# Interface substitutions in a minibinder against a DUF3617 protein

The target was a DUF3617 domain-containing protein from unclassified Ideonella.

Target sequence: MNTSKHFAAAAAALFVAAGAHAENPKPGQWTRQTSMSADGKQWSQLPPSQGCLTPQDAGQSIEQLLQKMVDQATQSGCRAQNLQAGAGKASGRFECPQPGGTGTVDVQATYSADRYEMNMVGTNLADRNGSGVVIPKVYMKHEGRNVGACKAG

Starting minibinder: MKKLKKKLKKLPKEAVEQAEEILKQAEEFVKQELKKIKKKGKSASSAEAKAFLKHALYLIYISLALMGLMDDEVEERIDELVEMVEEA

Structure prediction before any mutation:
């Protein structure tokens, strides 16, 4: 029953924080895919997942969800910057302290009632002591699509 | 990952279940990618592939934190995956 609160719910929170317009992800069964890349061109996929987004889960206010994300970033030692949202689009930057300096995560997202896509670019995110090889940027794409009514159960 | 452990708080039970699903996906992803690395043998390409995995795990770690799905246990699980990559 709690699967409806996974990535889809969090990603929906980012998108819904984009404004009071009627682009909220609708309740239903959602499929979710995450992929990662070192160059933004060749992608490796994580295993897909599915979950049910209930009407209760879809009904949280945009302002509440946005504030929760900012609070979580602050509690994790990150700072949110340049947050912008509107018309089915959202973007922002999170600066997070790490050994060797500050890493950044830039987020850009698009969304509608039946789909969303969130693109994240991490820059200088990790430099564990003695790693040897540095990947200056790492890319993540997270996609969701509503595929109909939740499965019975 | 000591970088974000400052001020971590315990997750509610529902968030633990969400974090567990994401951690399972991350673990399967690591295992898939390590199989590909083993087929290549030890080389510079293998070292770059491992570096990619460690950076990807860190981006996943930050994503969990931003979603409010991070606590000490989740952080330890990510660290275990990083060690798995380093030791392969």
């Amino acid at each position: 029953m709690n699967t409806s609160k996974h990535f889809a719910a969090a990603a929906a929170a980012l998108f819904v924080a984009a404004g009071a317009h009627a682009e909220n992800p609708k309740p239903g069964q959602w499929t979710r895919q995450t992929s990662m890349s070192a160059d933004g061109k060749q992608w490796s996929q994580l295993p897909p997942s599915q979950g049910c987004l209930t009407p209760q889960d879809a009904g949280q206010s945009i302002e509440q969800l946005l504030q929760k994300m900012v609070d979580q970033a602050t509690q994790s030692g990150c700072r949110a910057q340049n947050l912008q949202a509107g018309a089915g689009k959202a973007s922002g930057r999170f600066e997070c302290p790490q050994p060797g300096g500050t890493g950044t995560v830039d987020v850009q997202a698009t969304y509608s009632a039946d789909r969303y896509e969130m693109n994240m670019v991490g820059t200088n995110l990790a430099d564990r002591n003695g790693s040897g090889v540095v990947i200056p940027k790492v890319y993540m794409k997270h996609e969701g699509r509503n595929v109909g009514a939740c499965k019975a159960g | 990952m000591k970088k974000l452990k400052k001020k971590l708080k315990k997750l509610p039970k529902e968030a633990v279940e969400q974090a567990e699903e994401i951690l399972k996906q991350a673990e399967e992803f690591v295992k898939q990618e390590l199989k590909k690395i083993k087929k290549k043998g030890k080389s510079a390409s293998s070292a770059e592939a491992k570096a990619f995995l460690k950076h990807a795990l860190y981006l996943i770690y930050i994503s969990l934190a931003l979603m409010g799905l991070m606590d000490d246990e989740v952080e330890e699980r990510i660290d275990e995956l990083v060690e798995m990559v380093e030791e392969a």

Every statement about binding rests on prediction, with structures and outcomes alike computed rather than measured.

## 1. E28P+A56V+E86R

E28P+A56V+E86R was predicted to bind far worse than the starting sequence, which remained the working design. Binder E28 had rested against target P47 and binder A56 against target M36, while E86 had no lasting contact. The variant could not be placed reliably. Proline may have distorted helix 1, or valine crowded the interface.

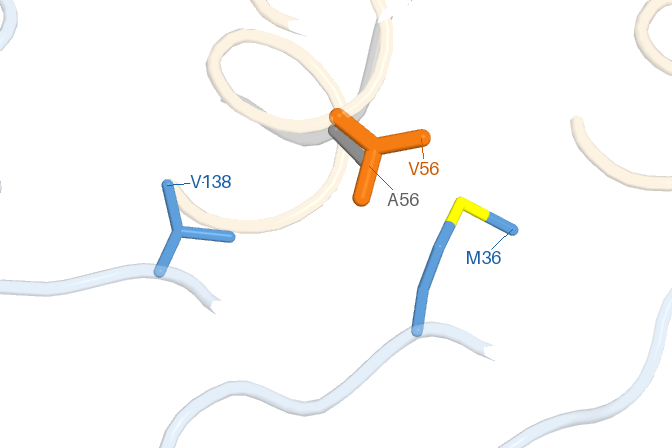
A56V beside target M36 and V138, with the old side chain gray, the new one orange and target residues blue. In every panel, a dashed line is a polar contact in that particular model; the text goes by what most predictions agree on, which may be fewer bonds.

## 2. E14V+F29L+A65N

The predicted effect of E14V+F29L+A65N was strongly negative, and no dependable complex emerged. Binder F29, in helix 1, had lain against target M36, S44 and L46, whereas the other two positions only grazed the target. Losing the aromatic ring was a plausible cause, though not an isolated one.

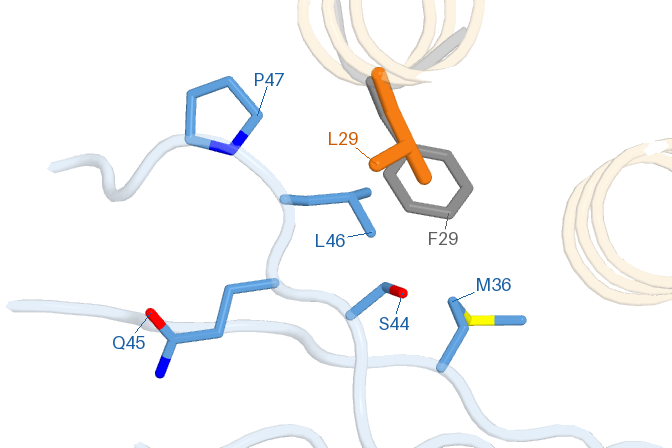
F29L overlaid on the earlier pose, with target M36, S44 and L46.

## 3. Q18E+Q32K

Q18E+Q32K greatly underperformed in silico. Binder residue 18 left target H6 and formed a salt bridge with target R32, while binder E21 lost its own bridge to that arginine. The added acid thus seemed merely to replace an existing partner. Binder Q32's marginal contact with target Q45 also disappeared, as did binder F52's contact with target V138.

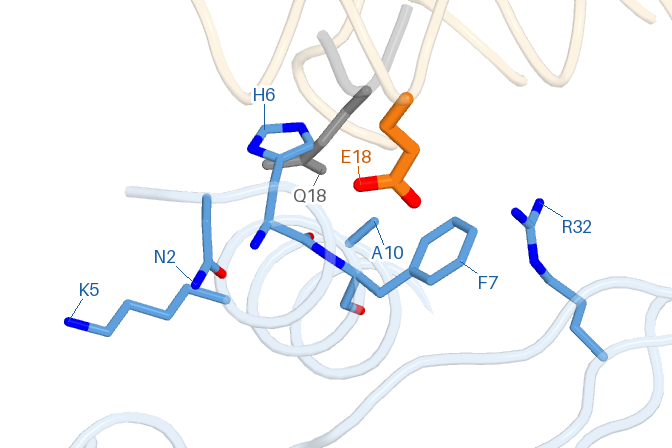
Q18E near target H6 and R32.

## 4. Q18T+L66A

Q18T+L66A was expected to reduce affinity sharply and gave no trustworthy pose. Binder L66, in helix 2, had met target A73 and F94, a hydrophobic patch that alanine was probably too short to cover. Replacing binder Q18, beside target H6, may also have contributed.

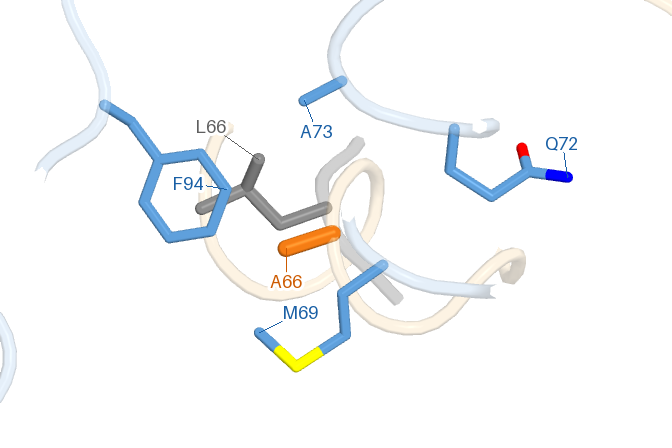
L66A with target M69, Q72, A73 and F94.

## 5. I22L+Q25Y

I22L+Q25Y was computed to be highly unfavorable, leaving the binding mode unresolved. Binder I22 had no persistent target contact, but Q25 had hydrogen-bonded to the backbone of target P47. A bulky tyrosine may have been unable to reproduce the geometry of that amide.

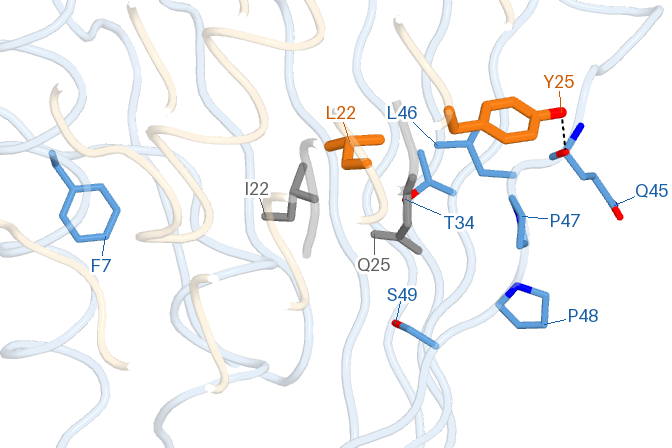
Q25Y and I22L near target F7, L46 and P47.

## 6. K9G+F29L+A47G

K9G+F29L+A47G was predicted to bind much worse. Binder K9 had only brushed target Q75, and binder A47 had no stable partner. As in variant 2, removing the ring facing target M36, S44 and L46 coincided with an uncertain pose, although the glycines could also have loosened the binder.

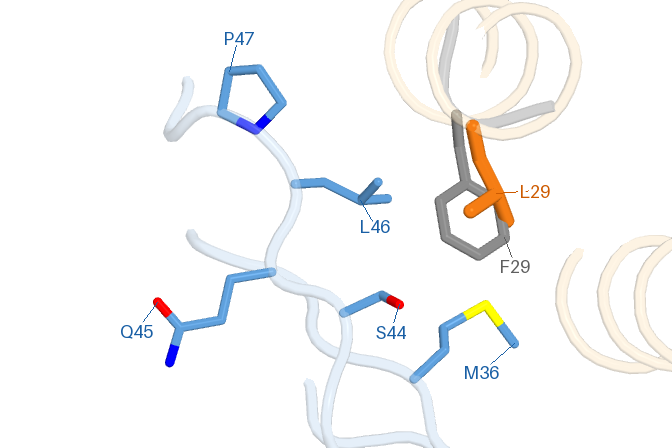
F29L against target M36, S44 and L46.

## 7. F52L+L59F

F52L+L59F underperformed by a wide margin in silico, with no credible placement. Both positions lay in helix 2, where F52 had covered target M36, S37, A38 and V138, and L59 had nestled among target M36, V105, L125, V138 and M140. This variant alone could not show which substitution was responsible.

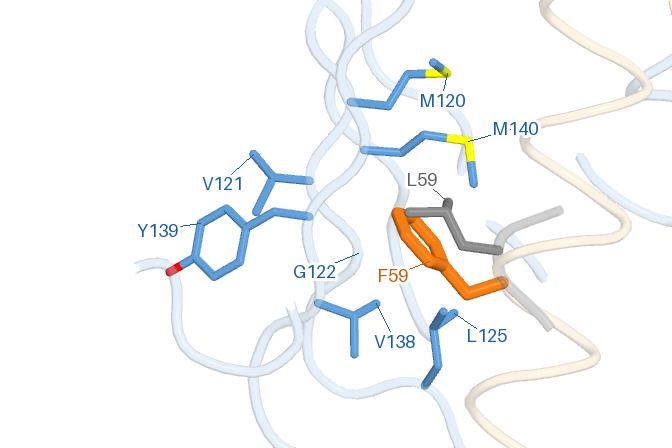
L59F among target M120, L125, V138 and M140.

## 8. E28K+F52S

For E28K+F52S, the predicted effect was strongly negative and the pose indeterminate. A small, polar serine probably could not replace the phenyl ring against target M36 and V138. The charge reversal beside target P47 was a second possible cost.

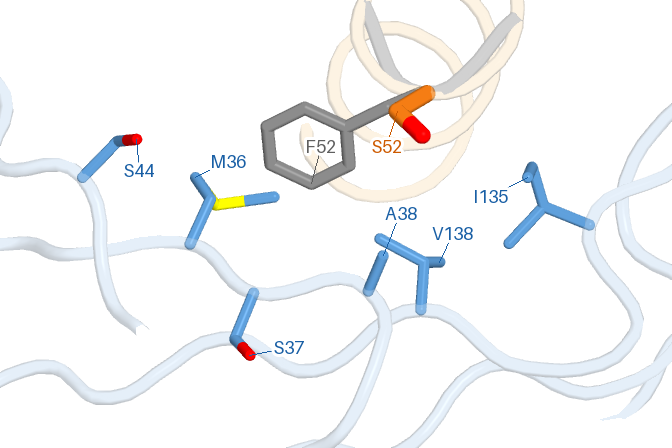
F52S superimposed on the earlier pose, with target M36, A38 and V138.

## 9. Q18S+E21Y

Q18S+E21Y was expected to reduce affinity severely, and no reliable complex was obtained. Tyrosine lacked the charge that had paired binder E21 with target R32, and serine offered less reach toward target H6. Either loss might have loosened the hold of helix 1.

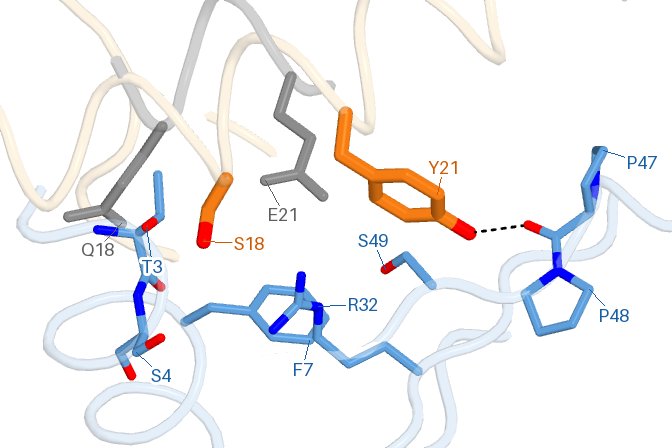
E21Y and Q18S near target F7, R32 and S49.

## 10. E14Y+F52G+A56L

E14Y+F52G+A56L was computed to be very unfavorable, with the binder's position uncertain. Binder F52 and A56 had both touched target M36, while binder E14 only skimmed target N2. Enlarging residue 56 apparently did not compensate for deleting the nearby ring, and glycine may also have weakened helix 2.

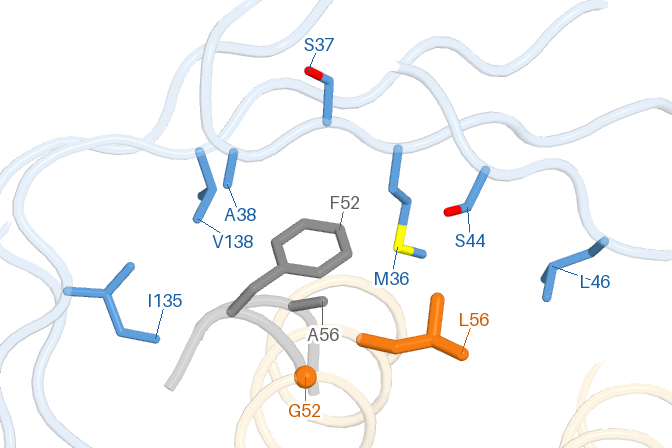
F52G and A56L with target M36, A38 and V138.

## 11. L4F+K7E+A47S

L4F+K7E+A47S was predicted to bind worse. Binder loop residue 4 lost its contact with target S76, binder E7 stayed unengaged, and binder S47 just reached target V133. The pose shifted, adding packing between binder Q25, H55 and L66 and target P47, L125 and M69, respectively. These mixed changes did not clearly explain the decline.

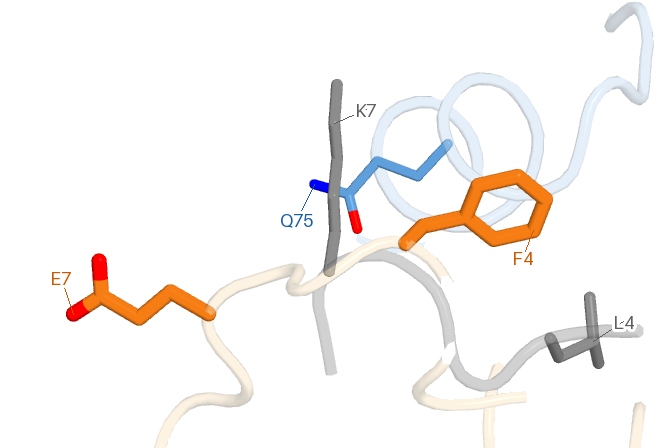
L4F and K7E with target Q75, the old binder overlaid on the new pose.

## 12. Q18A+L59M+A65G

Q18A+L59M+A65G underperformed heavily in silico and yielded no convincing pose. Alanine shortened the side chain facing target H6, methionine brought flexibility to the hydrophobic site around target L125 and M140, and glycine risked destabilizing helix 2 near target Q72. Their contributions could not be separated.

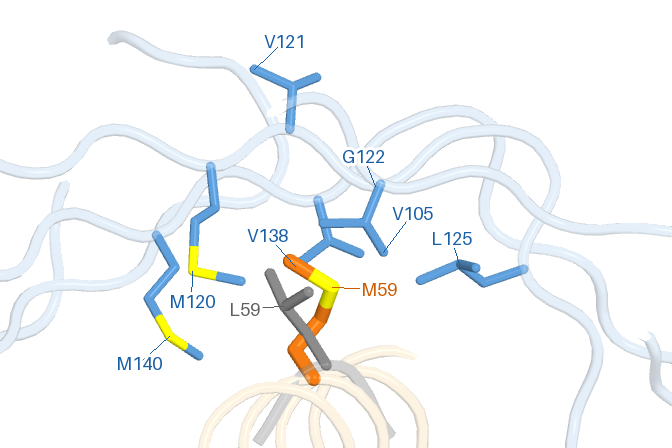
L59M among target V105, L125, V138 and M140.

## 13. K3N+F52S

A large loss of affinity was expected for K3N+F52S, which could not be positioned with confidence. Because binder K3 had made no lasting contact, removing the ring from target M36 and V138 was the likelier cause, consistent with the earlier replacements of binder F52.

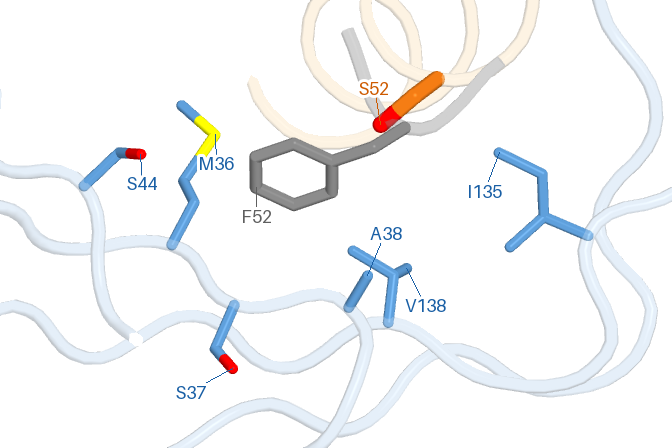
F52S beside target M36, S37, A38 and V138.

## 14. K3F+Q18I+E21S

The predicted effect of K3F+Q18I+E21S was negative. Neither F3 nor I18 of the binder engaged the target steadily, and residue 21 traded its salt bridge with target R32 for a faint contact with target S49. A new hydrogen bond between binder E33 and target S44 was apparently insufficient compensation.

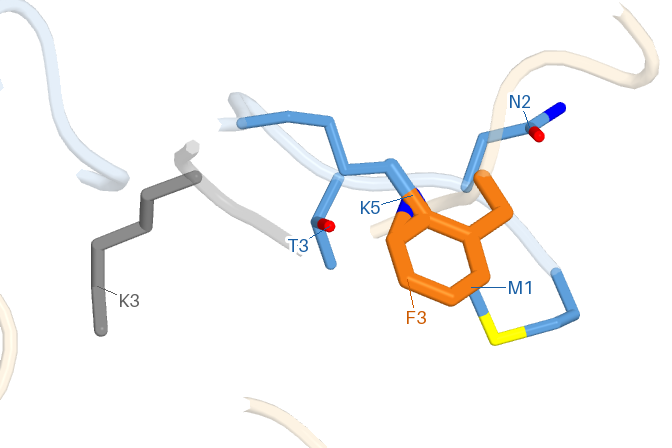
K3F with target M1, N2, T3 and K5, the old binder overlaid on the new pose.

## 15. E14Y+Q18Y+H55Y

E14Y+Q18Y+H55Y was predicted to bind far worse than the working design, still the starting sequence. Binder H55, in helix 2, had lain against target V134 and I135 and hydrogen-bonded to the latter's backbone. Tyrosine may have fitted poorly there or near target N2 and H6, but no dependable structure was available to tell.

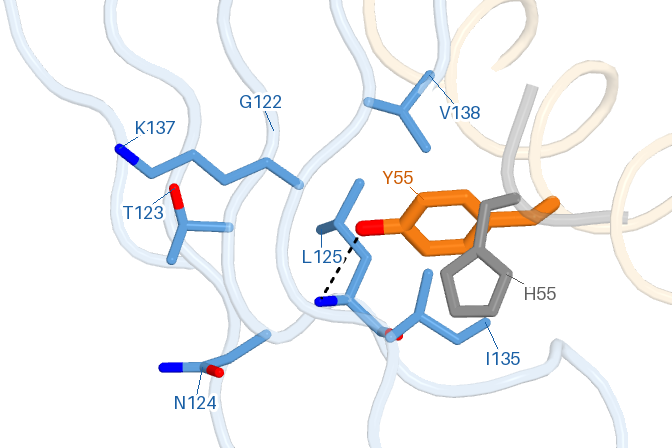
H55Y near target L125, I135 and V138.

## 16. F29W+L59F

F29W+L59F outperformed the working design in silico and replaced it. Binder W29 kept the contacts with target M36, S44 and L46 and added a hydrogen bond to S44, which an indole can donate and a phenyl ring cannot. Binder F59 retained leucine's partners and extended to target M120, V121, G122 and Y139. Binder E33 also bonded to target S44, while binder F52 and I62 lost contact with target V138 and V105, respectively.

Fuller packing and the new bonds could both have helped. L59F was evidently tolerated here, suggesting that the difficulty in variant 7 lay with F52L or with that pairing.

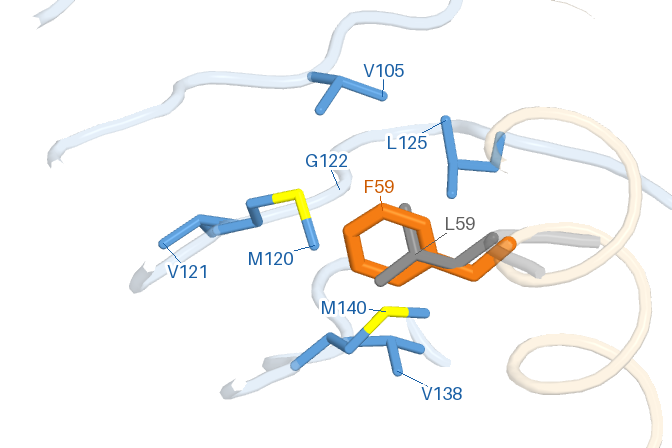
L59F among target V105, M120, V121, G122 and M140.

## 17. K3Y+K24E+H55K

Adding K3Y+K24E+H55K was expected to enhance affinity, and all three substitutions were carried forward. Binder residue 55 exchanged its hydrogen bond to the backbone of target I135 for one to that of target L125. The lysine lay along target I135 and V138 and formed a salt bridge with target D127, suggesting that a long chain with a charged tip suited this site.

Binder residue 3, previously unengaged, now met target P99 and A126, while binder residue 24 stayed out of contact. Binder F52 regained target V138 and binder Y58 gained packing against target Q98, although binder K2 and A51 parted from target P99 and I135, respectively. No single substitution could be credited.

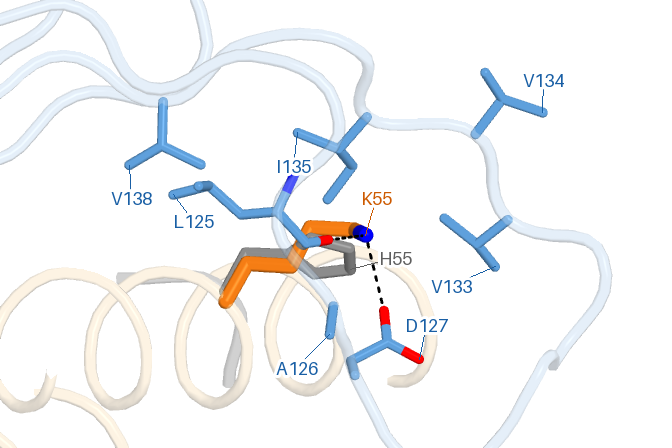
H55K with target L125, D127, I135 and V138.

## 18. A51V+F59L

A51V+F59L was computed to be roughly neutral and was not retained. Binder V51 touched target I135 as well as alanine's partner V133, whereas restoring leucine gave up target M36, M120, V121 and G122. Elsewhere, binder L4 and K5 engaged target S76, binder E48 reached target I135, and binder K6 left target Q75. Gains may have offset losses, or the ring at position 59 may have mattered little.

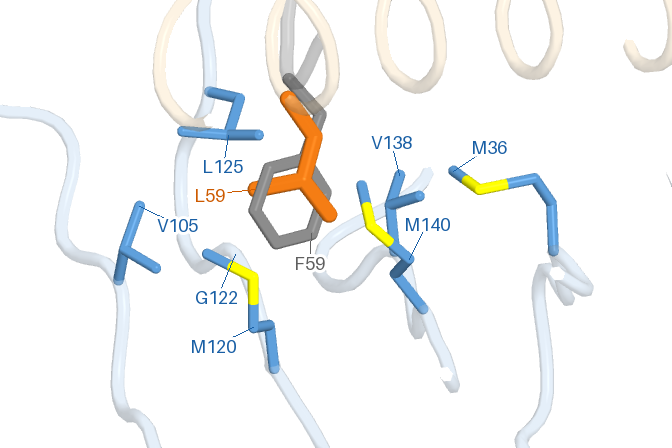
F59L among target M36, V105, M120 and M140.

## Final design and predicted preferences

The best design was variant 17, carrying K3Y+K24E+F29W+H55K+L59F. It was predicted to bind far better than the starting sequence, through a confidently modelled interface.

Final sequence: MKYLKKKLKKLPKEAVEQAEEILEQAEEWVKQELKKIKKKGKSASSAEAKAFLKKALYFIYISLALMGLMDDEVEERIDELVEMVEEA

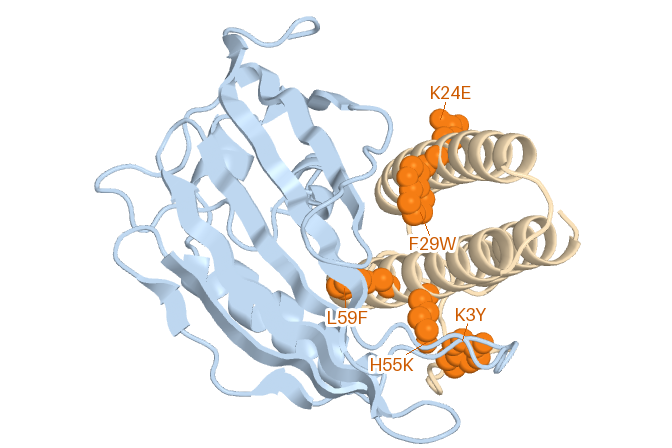
The final complex, with the target pale blue, the binder pale orange and side chains that differ from the start as orange spheres.

The predictions favored large hydrophobic side chains around target M36: tryptophan at binder position 29, which also bonded to target S44, phenylalanine at binder position 52, and phenylalanine at 59, or leucine there alongside V51. Binder L66 extended the hydrophobic surface to target A73 and F94. Around this core, the favored design paired binder E21 with target R32, binder K55 with target D127, binder Q18 and Q25 with the backbones of target H6 and P47, and binder Y3 with target P99 and A126.

The predictions argued against shrinking binder residues 29, 52 or 66, removing the acid at 21, replacing the glutamines at 18 and 25, or placing proline or glycine in the contacting helices. Because every variant combined substitutions, each of these preferences remained an inference.